Client: My target is a bacterial putative Se/S carrier protein-like domain-containing protein: MPKNSVFLLFHTIHDVLRAEKIMKERSAAYELVPVPRNLSSDCGMAIRLDDDPKDIGHYLSGIQIAGRFSFDGANYKRLDP

The starting antibody Fv is: VH: QVQLVQSGAEVKKPGSSVKVSCKASGYTFDDGLISWVRQAPGQGLEWMGRIVPIADAANYAQKFQGRVTITADKSTSTAYMELSSLRSEDTAVYYCARWEKDDGGYFGIFYWGQGTTVTVSS VL: QSVLTQPPSASGTPGQRVTISCSGSSSNIGMDGVNWYQQLPGTAPKLLIYDNNKRPRGVPDRFSGSKSGTSASLAISGLQSEDEADYYCAAMDNLLGSDVFGGGIKLTVL

Predicted structure:
């Protein structure tokens, strides 16, 4: 699987918007996407990343993340917070 | 009732641009997502991109990256799709389409606009 | 070429049950819900089935959907002449981050 994706799930749309603003400010590569239907989410929106970002957890530390998942094209694996 | 009303048909010359509007109306939940989908004559549906208006965040199909711009004006509940450097193969019906959600999250496109025919000819 | 694969055509006679197939992958149908759209000639697509098997208000219960693995099916029982249309399957693809569609299938009612 040449592509791996990371999905960041949040509790509220407000948290999603805060995280998205930080991504824009860093010029990070991200997409704002609907949560895949086989994953649970309170707000229904997620941030999808093409790469496992090295420092994303540091600058999102003020935002409670409901879940973090890697996707290899076939299977999700829950990652540590 | 949610309705999506698109701007009228356009005839364009190669190399020009077209901007299609899509006005949403009716009672609806205000976290909508809007996709733009086109259909060339006798062809299937082709996804162009999506916007999340509350975040002003758009994503585009790789095929259209650099030629398409999708925007939204929340105050008028209107989305726009602009396609530049038009070619004859861009002749198509262009649809805006609104996502809906249920208790399990967003499930995809529910409401379709009526379509806007764009003809590119010299 | 379409991301989801559908046969190009199908046919049936009034009253018959017809099944229309759609094949995808683990990144779309395998992990997300499948929608079905009906497109009558000269009109916009209309949602027929969402999230594999749910019908929106106003869609007759003779339309039903199902999913198994990375494949989906739309069944039409009690086929009627007004069911003659193009039918598209669709899903979100979680690697592409985009809506993906089948190539469409033209259903002819004989």
């Amino acid at each position: 699987m040449p592509k791996n994706s990371v999905f960041l799930l949040f509790h509220t749309i407000h948290d999603v918007l805060r995280a998205e603003k930080i991504m824009k400010e860093r010029s990070a590569a991200y997409e704002l996407v609907p949560v895949p239907r086989n994953l649970s989410s309170d707000c229904g929106m997620a941030i999808r990343l093409d790469d496992d970002p090295k420092d994303i957890g540091h600058y999102l530390s003020g935002i409670q993340i409901a879940g973090r998942f890697s996707f290899d094209g076939a299977n999700y694996k829950r990652l540590d917070p | 009732q949610v309705q999506l009303v698109q701007s009228g048909a356009e005839v364009k010359k190669p190399g020009s641009s077209v901007k299609v509007s899509c006005k949403a109306s009716g009672y609806t939940f205000d976290d909508g997502l809007i996709s733009w989908v086109r259909q060339a004559p006798g062809q299937g549906l082709e996804w162009m991109g999506r916007i999340v208006p509350i975040a002003d965040a758009a994503n585009y199909a790789q095929k259209f990256q650099g030629r398409v711009t999708i925007t939204a004006d929340k105050s008028t509940s209107t989305a726009y799709m602009e396609l530049s450097s038009l070619r004859s193969e861009d002749t198509a019906v262009y649809y805006c389409a609104r996502w809906e959600k249920d208790d399990g999250g967003y499930f995809g496109i529910f409401y379709w606009g009526q379509g806007t025919t764009v003809t590119v000819s010299s | 070429q379409s991301v989801l694969t559908q046969p190009p055509s199908a046919s049936g006679t009034p009253g018959q049950r017809v099944t229309i197939s759609c094949s995808g992958s683990s990144s779309n149908i395998g992990m997300d819900g499948v929608n079905w759209y009906q497109q009558l000639p000269g009109t916009a697509p209309k949602l027929l089935i969402y999230d594999n098997n749910k019908r929106p208000r106003g869609v007759p219960d003779r339309f039903s959907g199902s999913k198994s693995g990375t494949s989906a099916s739309l069944a039409i029982s009690g086929l009627q002449s007004e069911d003659e249309a193009d039918y598209y399957c669709a899903a979100m693809d979680n690697l592409l981050g985009s809506d993906v569609f089948g190539g469409g299938i033209k259903l002819t009612v004989l």

How does it sit?

Consultant: All structures and binding effects here are computed predictions rather than measurements. Numbering runs sequentially along each chain, and antibody residues are marked VH or VL.

VH Leu33, Val52, Trp99 and Tyr106 cover a hydrophobic patch formed by target Leu32, Pro34 and Met45. VL Ser27, Met31, Asn94 and Leu95 gather around target Phe71. Target Arg37, on a loop, makes salt bridges with VH Asp102 and VL Asp51.

Client: Does VL Met31His/Asp32Leu strengthen binding?

Consultant: No, predicted binding gets far weaker. In the parent sequence, meaning the best design so far, VL Met31 lies against target Phe71 and Tyr76, and VL Asp32 hydrogen-bonds to the target Arg37 backbone. A leucine side chain cannot make that bond, but this design has no reliable placement, so the cause is uncertain.

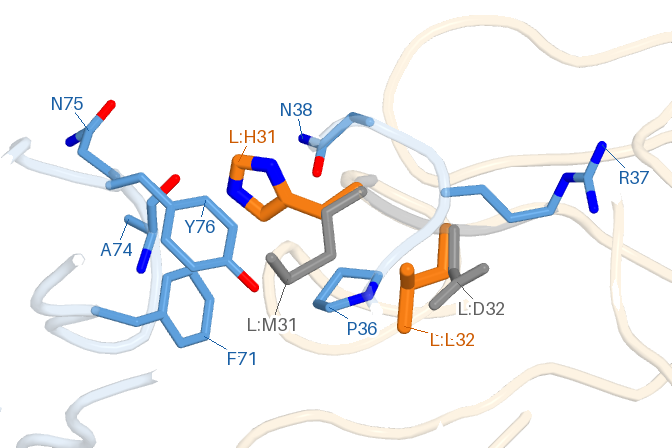
VL Met31His/Asp32Leu near target Arg37, Phe71 and Tyr76, with old side chains gray, new ones orange and target residues blue. Throughout, dashed lines are the polar contacts of just the one model drawn; the text follows the consensus of the predictions, so the two can differ.

Client: Does binding rise after VH Trp99Glu?

Consultant: No, it is predicted to fall sharply. VH Trp99, in CDR-H3, rests on target Pro34. The new contacts are unclear, but replacing a broad ring with a charge probably suits this nonpolar patch poorly.

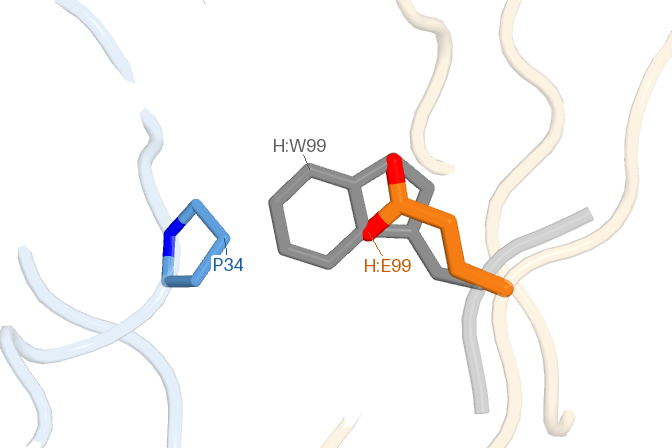
VH Trp99Glu beside target Pro34.

Client: What affinity change is expected for VH Ile54Phe/Tyr106Leu?

Consultant: A large predicted decrease. VH Ile54 touches target Leu17 on a helix, while VH Tyr106 covers target Pro34, Gly44 and Met45. Both replacements are hydrophobic, so shape may matter, though no dependable structure shows which edit hurts.

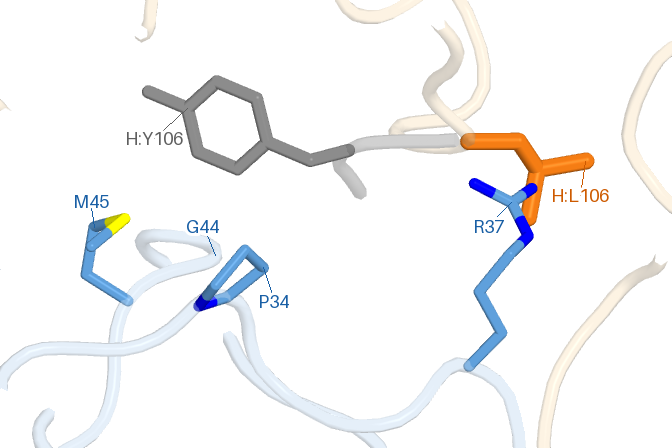
VH Tyr106Leu with target Pro34, Arg37, Gly44 and Met45.

Client: Would VH Tyr106Leu/VL Met31Gln bind weaker than the parent sequence, or stronger?

Consultant: Weaker, the predictions say. It removes the ring over target Pro34 and Met45 and puts a polar amide where methionine meets target Phe71 and Tyr76. Either could cost nonpolar contact, but the new arrangement is unresolved.

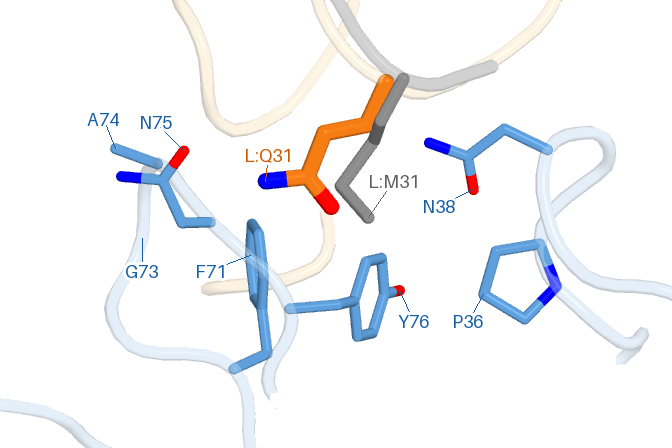
VL Met31Gln near target Asn38, Phe71 and Tyr76.

Client: Is binding worse or better with VL Asn94Leu/Gly97Phe?

Consultant: Far better, as predicted, and this becomes the parent sequence. In CDR-L3, VL Leu94 keeps asparagine's contacts with target Pro36 and Phe71, plausibly suiting those nonpolar rings better, and its backbone hydrogen bond moves from target Arg48 to Ser5. VL Phe97 spreads over target Ser5, Phe7, Glu31 and Arg48, a surface glycine hardly reaches. This comparison cannot divide the credit between them.

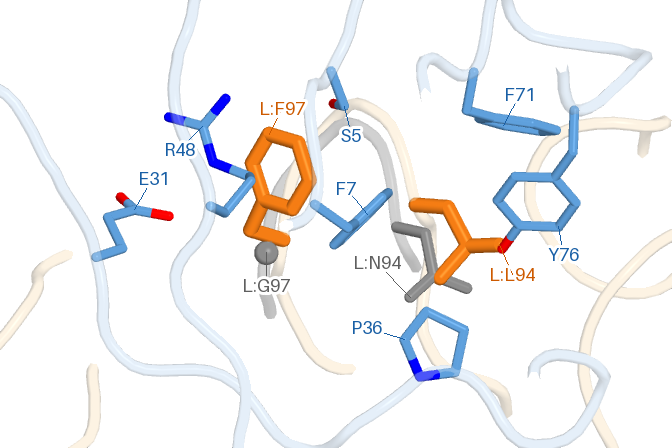
VL Asn94Leu/Gly97Phe with target Ser5, Phe7, Pro36, Arg48 and Phe71.

Client: Does VH Gly104Lys/Tyr106Val strengthen binding?

Consultant: No, computed binding gets much weaker. VH Gly104 only grazes target Arg37, while VH Tyr106 contacts target Gly44 and Met45. Lysine might restrict the loop and valine might fall short, but the complex is too uncertain to tell.

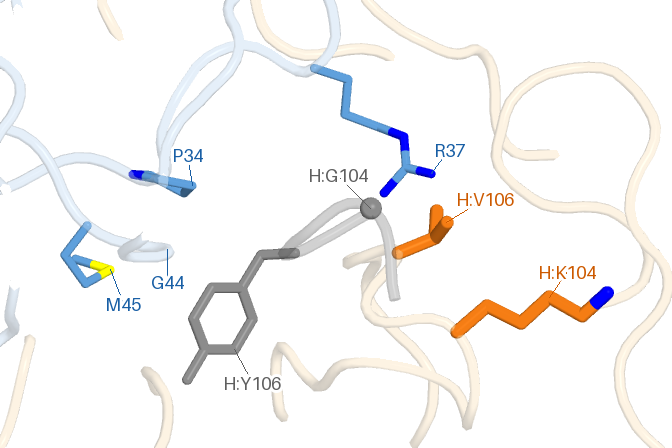
VH Gly104Lys/Tyr106Val near target Arg37, Gly44 and Met45.

Client: Does binding rise after VL Ser27Thr/Met31Trp?

Consultant: No, predicted binding falls steeply. Both CDR-L1 positions touch target Phe71 and make backbone hydrogen bonds, to target Gly73 and Asn38 respectively. Larger side chains may crowd this close approach, though no trustworthy fit emerges.

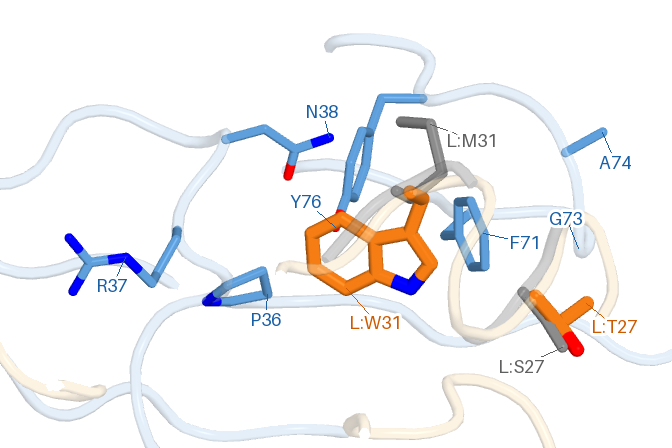
VL Ser27Thr/Met31Trp near target Asn38, Phe71 and Gly73.

Client: What is the expected affinity change for VH Arg50Val/VL Leu95Tyr?

Consultant: A large decrease is expected. VH Arg50 forms a salt bridge with target Glu31, which valine cannot keep. VL Leu95 fits against target Asn4, Phe71 and Gly73, where tyrosine may be too bulky. Where the replacements sit is unknown.

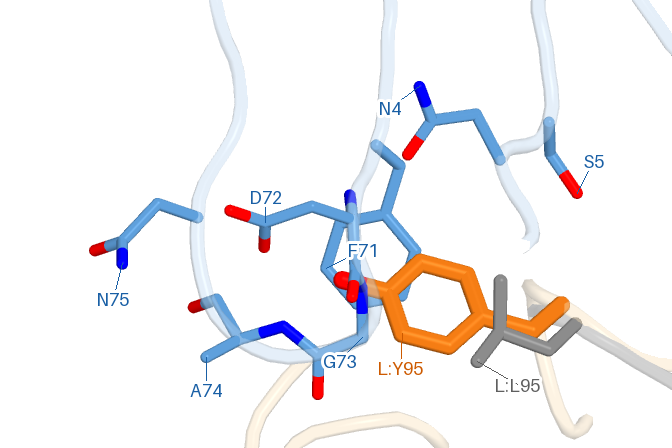
VL Leu95Tyr near target Asn4, Phe71 and Gly73.

Client: Would VL Leu95Glu bind weaker or stronger?

Consultant: Much weaker, by prediction. This edit isolates the leucine lying against target Phe71. The resulting geometry is doubtful, but a carboxylate is probably a poor substitute for a hydrocarbon beside that ring.

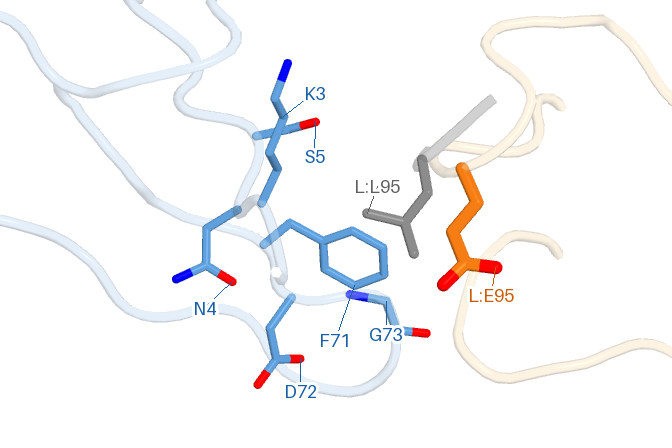
VL Leu95Glu with target Asn4, Phe71, Asp72 and Gly73.

Client: Is binding worse or better with VH Phe107Trp/VL Asp51Thr?

Consultant: Worse, as modelled. VH Trp107 keeps the contact with target Arg37 and adds target Gly44, while VL Thr51 trades a salt bridge for a hydrogen bond to that arginine's backbone. The antibody shifts, and VH Asp102 loses its bridge too. The lost charge pairing may outweigh the gains.

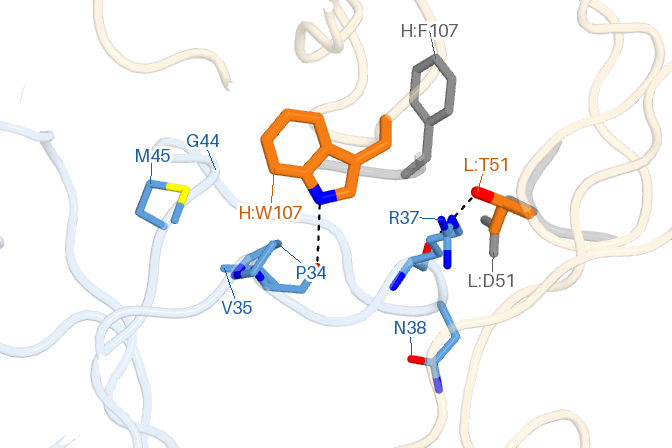
VH Phe107Trp/VL Asp51Thr around target Arg37 and Gly44.

Client: Does VH Ile54Val/VL Asp32Phe strengthen binding?

Consultant: No, it is predicted to weaken greatly. Valine shortens a side chain that reaches target Ile13 and Leu17, and phenylalanine adds bulk where VL Asp32 just brushes target Arg37. Without a credible bound structure, the contacts cannot settle the cause.

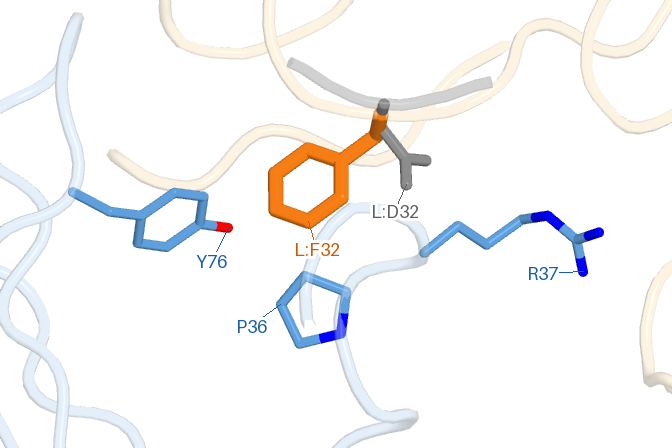
VL Asp32Phe near target Pro36, Arg37 and Tyr76.

Client: Does binding rise after VH Val52Ile/Asp102Ile?

Consultant: No, computed binding falls. VH Ile52 keeps target Leu32 and adds target Met45, but VH Ile102 makes no lasting contact where aspartate pairs with target Arg37. The missing salt bridge is a plausible cause, although it is not isolated.

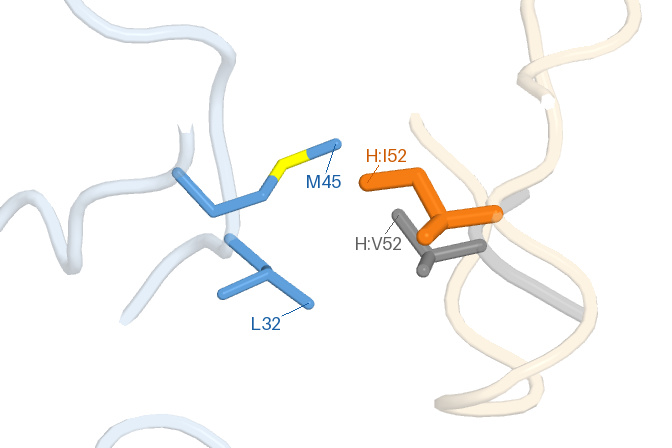
VH Val52Ile with target Leu32 and Met45.

Client: What affinity change is expected for VH Arg50Tyr/VL Asp51Gln?

Consultant: A predicted decrease. Their salt bridges to target Glu31 and Arg37 disappear: VH Tyr50 leans on target Pro34 instead, and VL Gln51 scarcely reaches the arginine. The antibody shifts and CDR-H2 loses contacts with target Leu32, which new CDR-H3 hydrogen bonds apparently do not offset.

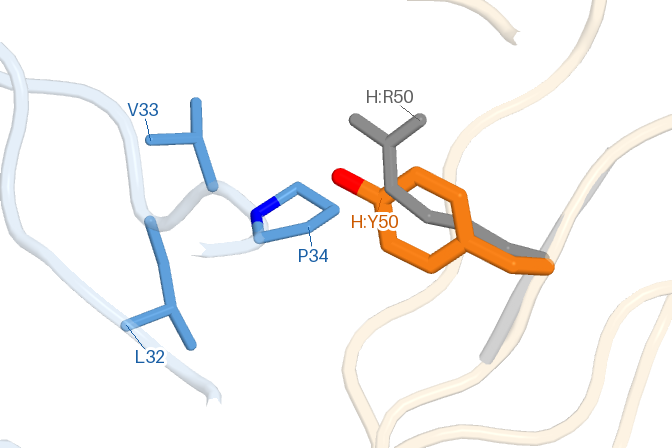
VH Arg50Tyr with target Leu32, Val33 and Pro34.

Client: Would VH Ala55Leu/VL Phe97Tyr bind weaker or stronger?

Consultant: Far weaker, going by the prediction. The VH Ala55 backbone hydrogen-bonds to target Lys24, and VL Phe97 lies across the strands carrying target Phe7 and Arg48. Extra bulk or a buried hydroxyl could interfere, but the design cannot be placed with confidence.

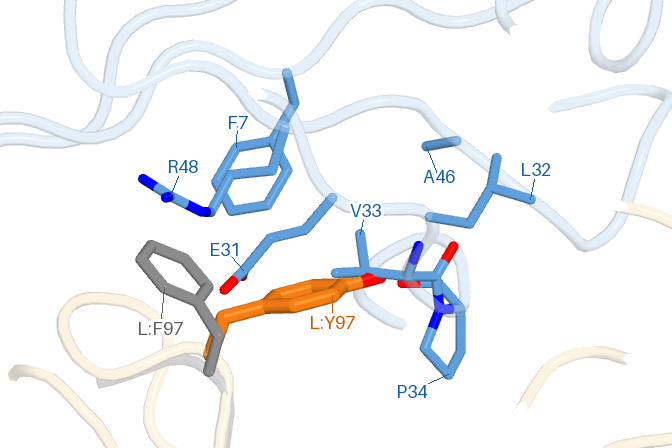
VL Phe97Tyr near target Phe7, Glu31 and Arg48.

Client: Is binding worse or better with VH Gly108Leu/VL Met31Ala?

Consultant: Better, as computed, and both edits join the parent sequence. VH Leu108 lightly touches target Arg37, where glycine has no steady contact. VL Ala31 keeps methionine's contacts with target Asn38, Phe71 and Tyr76 and adds a backbone hydrogen bond to that tyrosine.

CDR-H3 contacts also change: VH Tyr106 moves from target Gly44 and Met45 to Val35 and Pro36, and VH Lys101 bonds to the target Cys43 backbone. The gain may come from either loop settling differently.

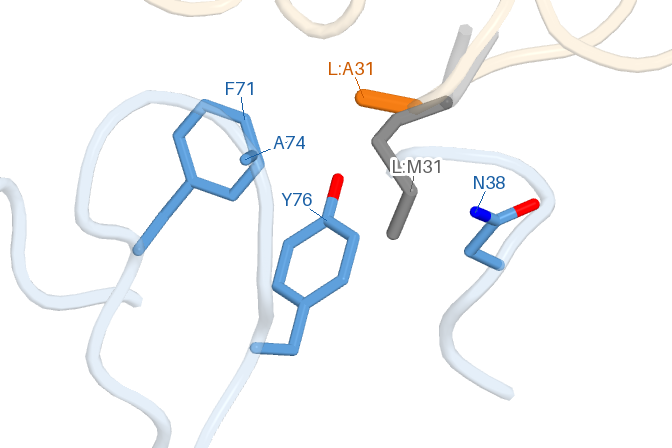
VL Met31Ala with target Asn38, Phe71 and Tyr76.

Client: Does VL Ser27Gln/Met92Trp strengthen binding?

Consultant: No, predicted binding gets far weaker. VL Ser27 sits close to target Phe71 and Gly73, and VL Met92 nestles against target Pro34 and Pro36. Both replacements are larger, so crowding is plausible, although their positions remain undetermined.

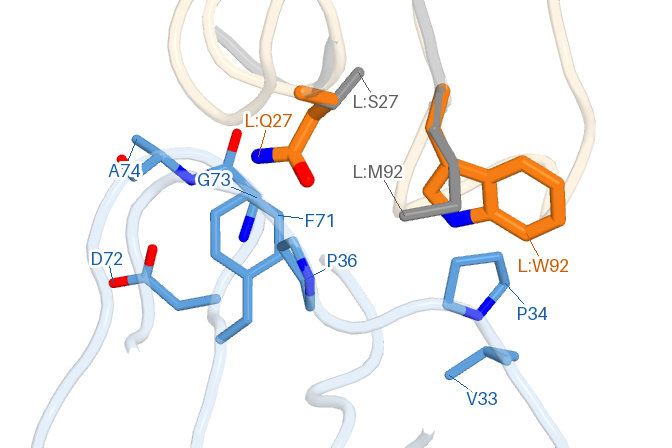
VL Ser27Gln/Met92Trp near target Pro34, Pro36, Phe71 and Gly73.

Client: Does binding rise after VH Trp99Phe/Tyr106Gln?

Consultant: No, modelled binding falls a long way. In the parent sequence, VH Trp99 covers target Pro34, while VH Tyr106 runs along target Val35, Pro36 and Arg37 and hydrogen-bonds to the target Leu39 backbone. Neither replacement holds a stable contact, suggesting that the smaller side chains lack the reach or surface.

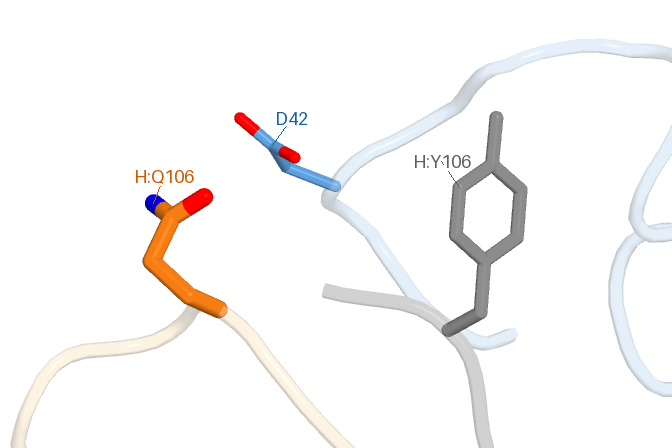
VH Tyr106Gln with target Asp42.

Client: What is the expected affinity change for VL Phe97Gly?

Consultant: An increase is predicted, so the edit is kept. Restoring glycine gives up the ring's packing against target Ser5, Phe7 and Arg48, leaving only glancing contacts. However, VL Leu95 regains a backbone hydrogen bond to target Arg48, and VL Leu94 picks up target Tyr76 as VL Ala31 loses it. The loop may sit better without the ring. This suggests that VL Asn94Leu drives the earlier paired gain, though the surrounding sequence now differs.

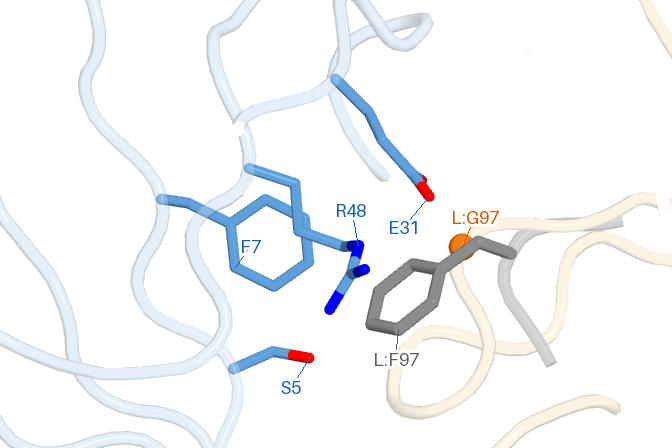
VL Phe97Gly with target Ser5, Phe7, Glu31 and Arg48.

Client: Which design ranks highest overall?

Consultant: The one carrying VH Gly108Leu and VL Met31Ala/Asn94Leu. It is predicted to bind far better than the start, with a confidently modelled interface.

Its sequence is: VH: QVQLVQSGAEVKKPGSSVKVSCKASGYTFDDGLISWVRQAPGQGLEWMGRIVPIADAANYAQKFQGRVTITADKSTSTAYMELSSLRSEDTAVYYCARWEKDDGGYFLIFYWGQGTTVTVSS VL: QSVLTQPPSASGTPGQRVTISCSGSSSNIGADGVNWYQQLPGTAPKLLIYDNNKRPRGVPDRFSGSKSGTSASLAISGLQSEDEADYYCAAMDLLLGSDVFGGGIKLTVL

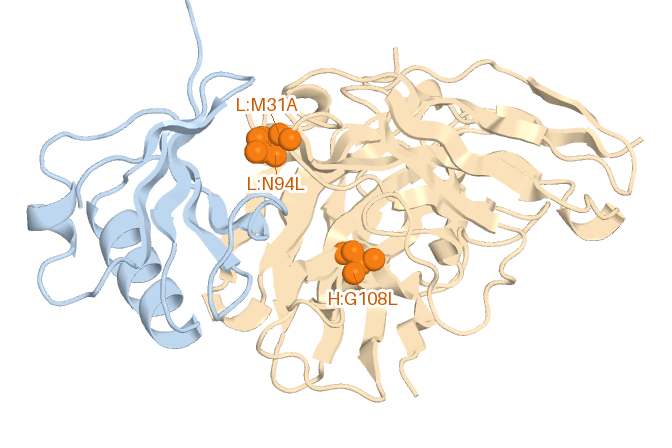
The whole complex, with the target pale blue, the antibody pale orange and side chains that differ from the start as orange spheres.

Client: What does this target want from a binder?

Consultant: The predictions favor nonpolar cover over target Leu32, Pro34, Pro36 and Met45, supplied by VH Leu33, VH Val52, VL Met92 and the large aromatics VH Trp99 and Tyr106. Around target Phe71, they favor leucines at VL 94 and 95, with small residues at VL 27 and 31 and glycine at nearby VL 97. For target Arg37, they favor keeping the acidic partners VH Asp102 and VL Asp51.

They argue most directly against glutamate at VH 99 or VL 95, since those edits stand alone. Paired edits also caution against bulky additions in CDR-L1, shrinking VH Tyr106 and giving up the salt bridges, including that of VH Arg50 with target Glu31. Even a side chain that adds contacts can lower predicted affinity, so what its neighbors lose deserves as much attention as what it gains.